# Fitting a minibinder to the strand face of a leucine-rich repeat protein

The surface covered by this binder was a row of neighboring strands and their adjoining loops on a leucine-rich repeat (LRR) protein from Pleionea mediterranea. It carried many aspartates and glutamates, interspersed with aromatic and aliphatic side chains.

Target sequence, possibly a single domain of the protein: MAALNSSVMNEIILKDAKDNDFLELAGKAIGKISTDGSNAGITDAALAVVSQIVGLQELDLEWADRITDTGLGYLSDARSLRYLDISFCKGLTSAGIDKLKSKRPDLEIES

Starting design, a helical minibinder of 65 residues: EAELTARIRRELEEAAAEAARELAAEGVEPSPAATRFRQKRVFRKRFPPTYIQNPGLVKRLLRQQ

In silico complex, binder last:
Amino acid sequence: MAALNSSVMNEIILKDAKDNDFLELAGKAIGKISTDGSNAGITDAALAVVSQIVGLQELDLEWADRITDTGLGYLSDARSLRYLDISFCKGLTSAGIDKLKSKRPDLEIES
Amino acid sequence: EAELTARIRRELEEAAAEAARELAAEGVEPSPAATRFRQKRVFRKRFPPTYIQNPGLVKRLLRQQ
Repeated sequence: MAALNSSVMNEIILKDAKDNDFLELAGKAIGKISTDGSNAGITDAALAVVSQIVGLQELDLEWADRITDTGLGYLSDARSLRYLDISFCKGLTSAGIDKLKSKRPDLEIES
Repeated sequence: EAELTARIRRELEEAAAEAARELAAEGVEPSPAATRFRQKRVFRKRFPPTYIQNPGLVKRLLRQQ
């Protein structure tokens, strides 16, 4: 299932991601999750699982229109996470993003 | 198709050079992850229509580096 990038650790590429794709990764060692296609199929439920993915450093959530500031806050518990892309996420506010930044100053966020 | 891909590769090379300069100026250790994250950000800022119209292709080409 994992697709390795030639220059990086274990990577999974999720095409048209759904919440269940994330639920299936709980407990697994995945360093990078990339997405291709639509992310409109994931919700805050997927984000609640992210902290259970062992060693996750990079997460691409571009165009995840159904996630909210609540789900974003769950990511503060994903302590291995270093790079987060939440560009074009219509359900997020500057207040929610700033709250995550303040809790995780070590996390580089693109929004 | 082939011409679009070649153009995006050149634009990604430009973005990589700028990303490397930004990381160096910030004193950030240049890891593959830091470089790719910054390169994608730089590409999106410099070539927004290209990215918005071709996000899958840009992401694939980034993965192939």

All structures and binding outcomes here were computed, and none was measured in an experiment. Each trial was made from the parent, meaning the best design up to that point, and judged against it. Mutations always refer to the binder.

## Helix 3 and the edge of the site

The first trial, T50->I, was predicted to be beneficial. Neither threonine nor isoleucine made steady contact with the target from this helix 3 position. The differences appeared along binder helix 2, where A34, F37 and R38 gained packing against target Y83, D85 and E108, respectively. Meanwhile, binder K40 lost its salt bridge to target E62, and binder R41 its bridge to E110. The effect was presumably indirect, and the contacts did not reveal its cause. I50 was carried forward.

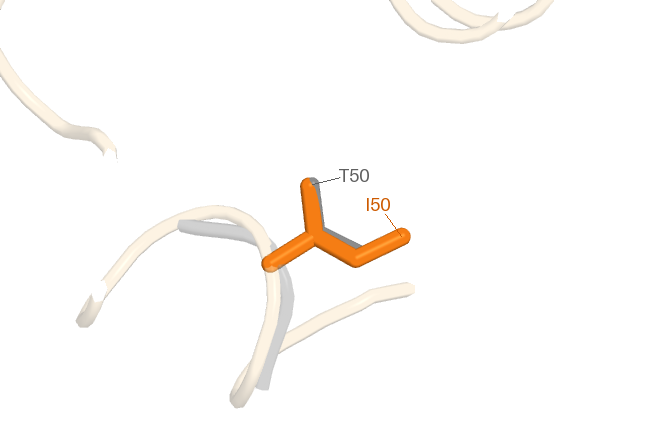
The T50->I site, with no target residue near enough to draw; close-ups show the old side chain in gray, the new one in orange and target residues in blue. Here and below, any dashes link polar atoms that lie close in one sampled model; the text follows the consensus of the predictions, so the two can differ.

With P48->L, the modelled interface improved again. Proline had made no lasting contact, whereas leucine just grazed target F88, and the salt bridges from binder K40 to target E62 and from binder R41 to target E110 returned. Leucine may have offered a little hydrophobic cover to the ring, or removing proline may have let the backbone settle differently. The parent now held I50 and L48.

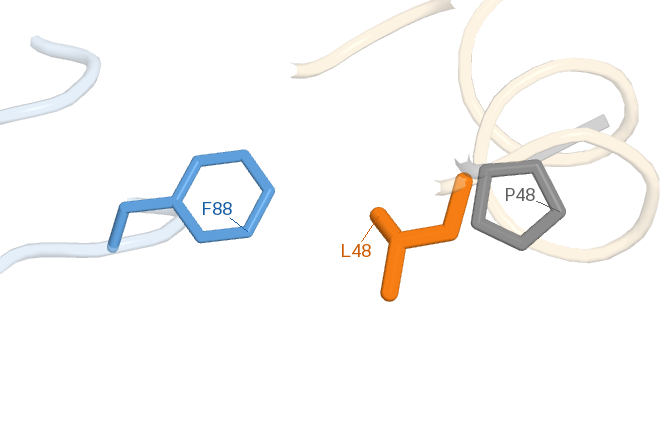
P48->L, shown with target F88.

## Helix 2 across the strands

F37->V was predicted to impair binding severely. In the parent, the phenylalanine lay against target Y83, L84, D85, E108 and E110, spanning adjacent strands. Valine reached only Y83. Binder A33 and A34 also came away from that tyrosine, and a salt bridge gained between binder R41 and target E108 did not compensate. Hydrophobic character alone seemed insufficient without the reach and broad face of the ring.

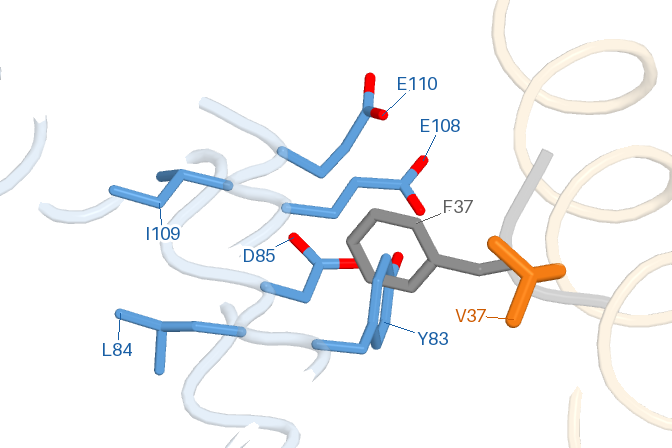
F37->V among target Y83, L84, D85, E108, I109 and E110.

Further along the helix, R44->M was expected to reduce affinity. Arginine had formed salt bridges with target E62 and D85, hydrogen-bonded to S87 and rested against F88. Methionine preserved only the F88 contact, and binder K40 also lost its bridge to target D60. A long, neutral chain could apparently replace the nonpolar stem of arginine but not its charged tip.

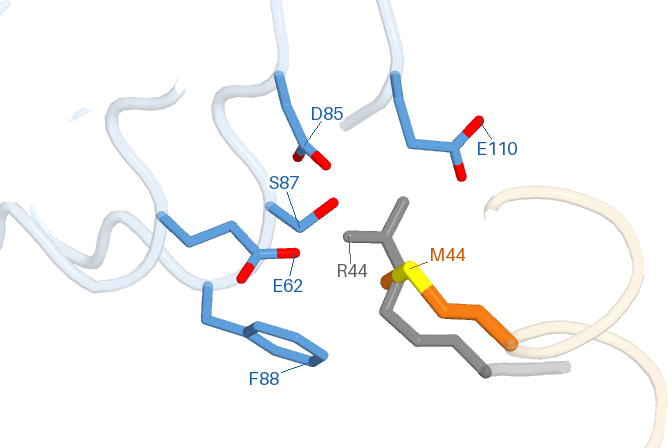
R44->M, with target E62, D85, S87, F88 and E110.

The next trial, R36->K, was predicted to be strongly deleterious. Arginine had paired with target E58 despite lying near the positive charge of target K32. Lysine found no stable partner, and packing was lost between binder F37 and target D85 and between binder R38 and target E108. Since the charge was unchanged, the longer reach or the shape of the guanidinium group probably mattered.

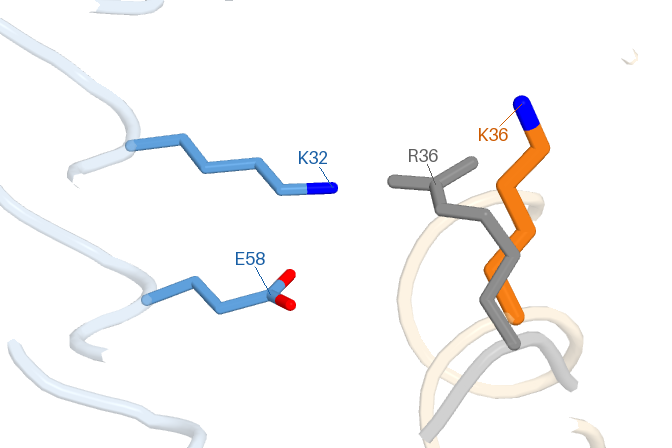
R36->K beside target K32 and E58.

A34->L + G56->N, combining mutations in helices 2 and 4, was predicted to be neutral. Leucine kept alanine's contact with target Y83 and extended to E108. Asparagine, replacing a glycine with no steady contact, leaned on target D36 and hydrogen-bonded to the backbone of target G37. Binder F37 also reached target I109. These additions brought no clear net benefit, and neither mutation was kept.

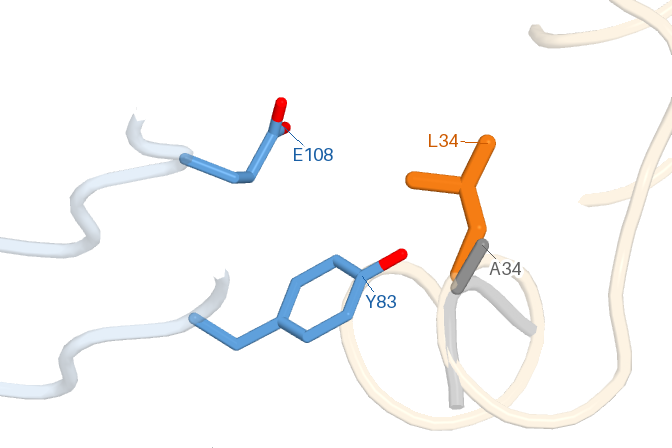
A34->L next to target Y83 and E108.

After F37->N, the modelled interface deteriorated sharply. The binder could no longer be placed on the target with confidence, so no new contacts could be assigned. Asparagine is smaller and more polar than phenylalanine. Together with the valine result, this suggested that the patch around target Y83 and L84 needed a large packing surface.

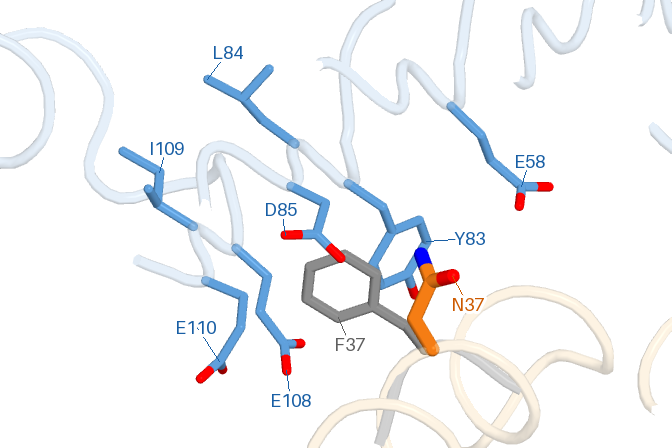
F37->N laid onto the parent's pose, with target residues including Y83, L84, D85, E108 and E110.

## Helices 3 and 4 around target E62

In helix 4, K59->S was predicted to be damaging. Lysine had reached the carboxylates of target D60 and E62 while donating a hydrogen bond to the backbone of T35. Serine only brushed T35. Binder R60 picked up a contact with target D36, but that was apparently a poor exchange for a well-placed positive charge.

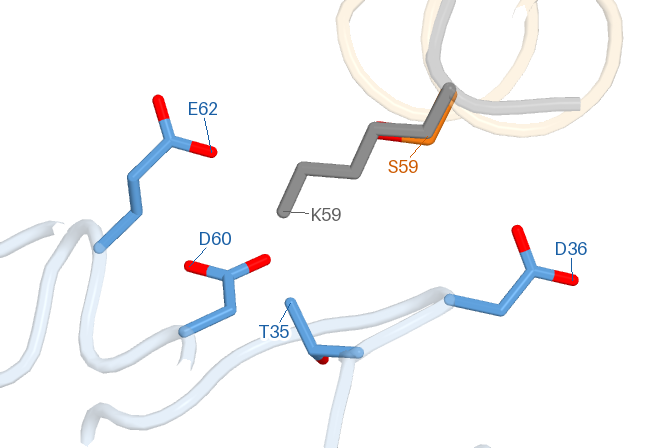
K59->S, with target T35, D36, D60 and E62.

Y51->K, in helix 3, was expected to reduce affinity greatly. The parent's tyrosine hydrogen-bonded to target E62 and nestled against E62, W63 and F88, while the lysine variant had no reliable binding pose. Extra positive charge might look attractive on so acidic a surface, but this position also faced aromatic side chains, which a ring probably suited better.

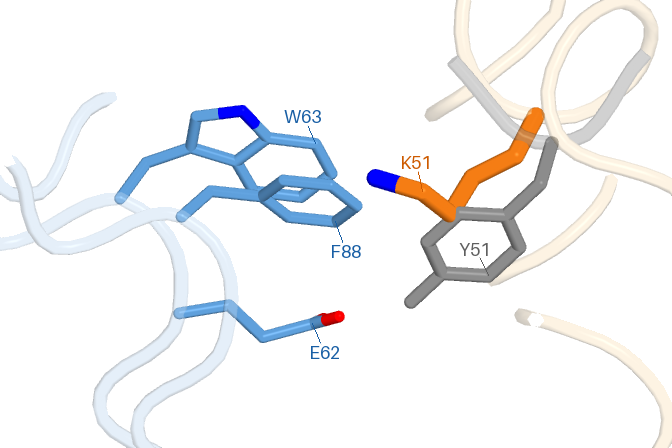
Y51->K superimposed on the parent's pose, near target E62, W63 and F88.

## The patch at target Y83 and E108

A34->F was predicted to be highly damaging. Like leucine before it, phenylalanine touched target E108 as well as Y83. This time, however, binder R36 lost its salt bridge to target E58, and binder R38 stopped packing against E108. Because leucine had been tolerated, at least alongside G56->N, the bulkier and stiffer ring may have nudged helix 2 out of position.

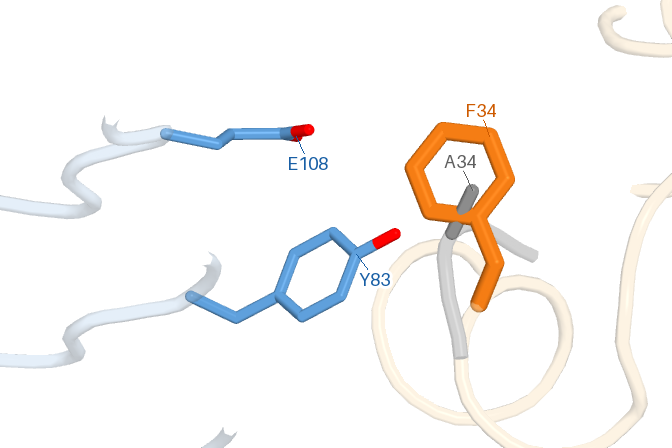
A34->F next to target Y83 and E108.

## The acidic cluster and its neighboring loops

The modelled interface deteriorated badly with R38->K + R44->N. In the parent, binder R38 packed and paired with target E108, while binder R44 engaged E62, D85, S87 and F88. The variant gave no trustworthy pose to compare. Losing charge and length at position 44 was a plausible cause, given the methionine trial, but the effects of the two mutations could not be separated.

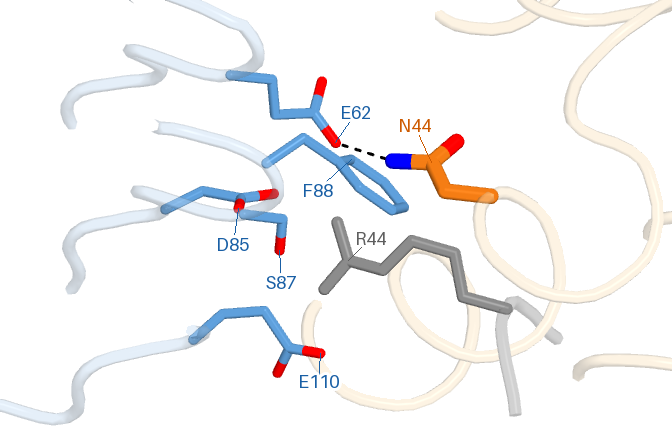
R44->N, with target E62, D85, S87, F88 and E110.

K59->A was predicted to impair binding. Much like serine, alanine made only glancing contact with target T35, giving up the backbone hydrogen bond and the salt bridges to D60 and E62. New packing between binder F37 and target I109 did not make up for it. A small polar residue and a small nonpolar one had now fared alike, pointing to lysine's length and charge as the useful features.

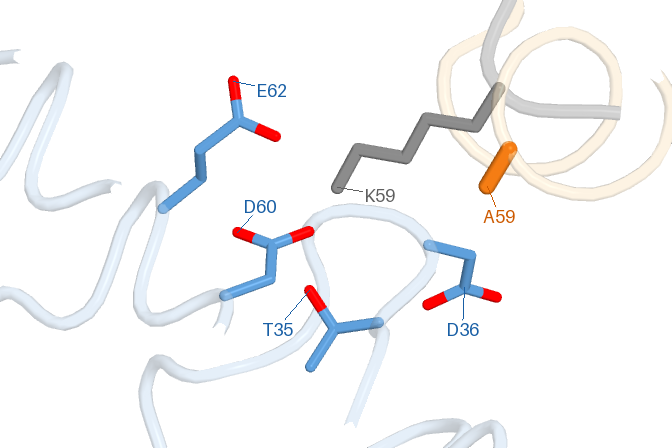
K59->A near target T35, D36, D60 and E62.

A large drop in affinity was expected from R44->F. No dependable placement of the binder emerged. In principle, phenylalanine could stack on target F88, but it could not reproduce arginine's polar bonds to E62, D85 and S87. It did worse than methionine, perhaps because a rigid ring among carboxylates added a steric problem to the missing charge.

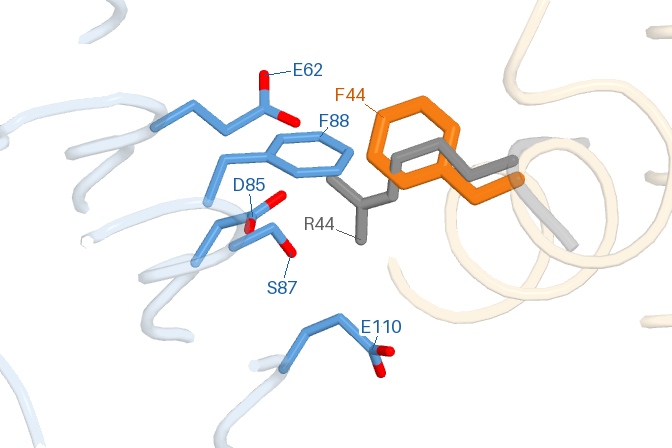
R44->F laid onto the parent's pose, among target E62, D85, S87, F88 and E110.

The pair K40->R + Y51->D was predicted to be severely deleterious, and the binder's position became uncertain. Binder K40 had been salt-bridged to target D60, E62 and D85, and arginine might not have fitted the same space. Aspartate at position 51 removed the ring that had met target W63 and F88, and would have put negative charge near E62. Either mutation, or both, could have been responsible.

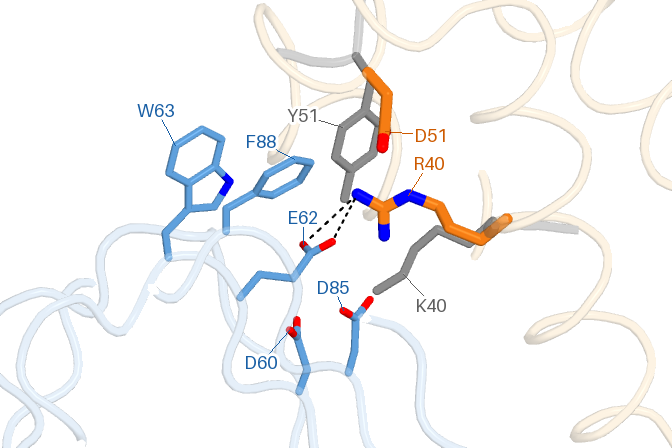
K40->R + Y51->D, with target D60, E62, W63, D85 and F88.

R41->K + R44->K was predicted to be advantageous. At position 41, lysine still lay against target E110 but lacked arginine's salt bridge to it. Binder K44 retained the bonds to target E62, D85 and S87, traded packing on F88 for packing on E110, and took over the E110 salt bridge. Binder R38 lost its packing against target E108. Lysine's compact charged tip may have sat well among the acids around position 44, although neither mutation was tested alone. Both entered the parent.

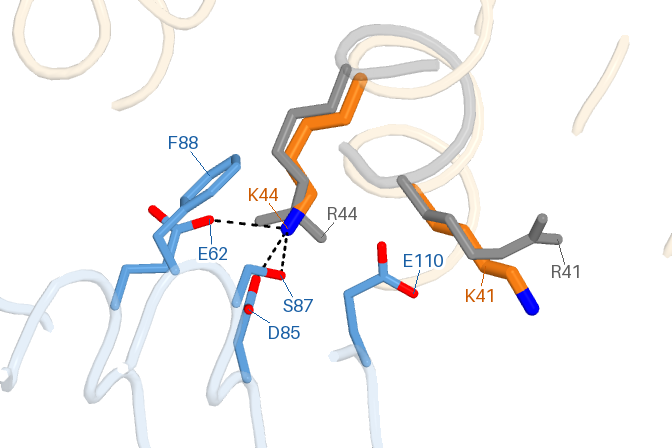
R41->K + R44->K, with target E62, D85, S87, F88 and E110.

## The rim at target E58 and D36

A33->S + G56->N was predicted to be tolerated, with no clear gain. Alanine had rested against target E58 and Y83; serine kept the Y83 contact and hydrogen-bonded to E58. Where glycine had only skimmed target D36, asparagine again packed against it and bonded to the backbone of G37. Binder R63 also gained a salt bridge to D36. Such polar bonds may have done little more than replace bonds to water. The parent was left unchanged.

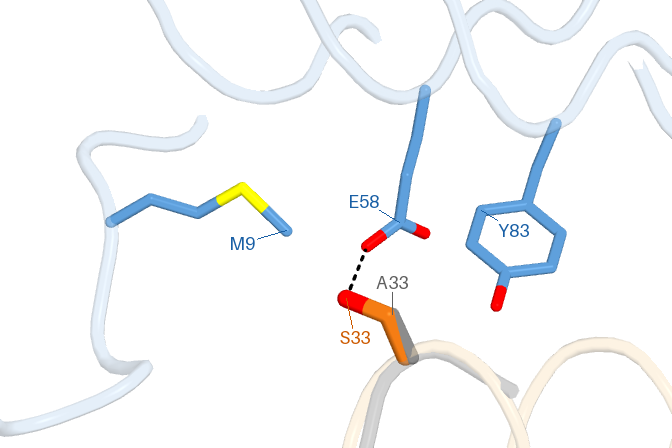
A33->S, with target M9, E58 and Y83.

## The whole interface

The best design overall carried P48->L + T50->I + R41->K + R44->K. Its interface was modelled with confidence, and it was predicted to bind far better than the starting design.

Final sequence: EAELTARIRRELEEAAAEAARELAAEGVEPSPAATRFRQKKVFKKRFLPIYIQNPGLVKRLLRQQ

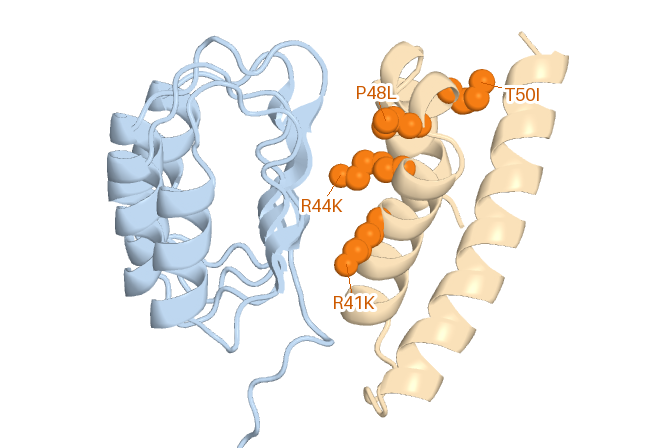
The whole final complex, with the target in pale blue, the binder in pale orange and side chains that differ from the start as orange spheres.

The predictions favored a binder that combined aromatic packing with long, positively charged side chains. Binder F37 covered the strands around target Y83 and L84, while binder Y51 met the loop residues E62 and F88. Binder K40, K44 and K59 supplied charge to the cluster of target D60, E62 and D85, with K44 also reaching E110 and R38 pairing with E108. Lysines at positions 41 and 44 were favored as a pair. In helix 3, the models preferred leucine at 48, beside target F88, and isoleucine at 50, away from direct contact. Arginine was preferred to lysine at 36, although its salt bridge to target E58 was absent from the final model, leaving the reason uncertain.

The changes to avoid, according to these predictions, were shrinking F37, replacing Y51 with a charged residue, removing the positive charge at 44 or 59, and putting a bulky ring at 34, where alanine was enough. Extra polar contacts at the rim brought no clear predicted benefit, and swaps between arginine and lysine had to be judged position by position.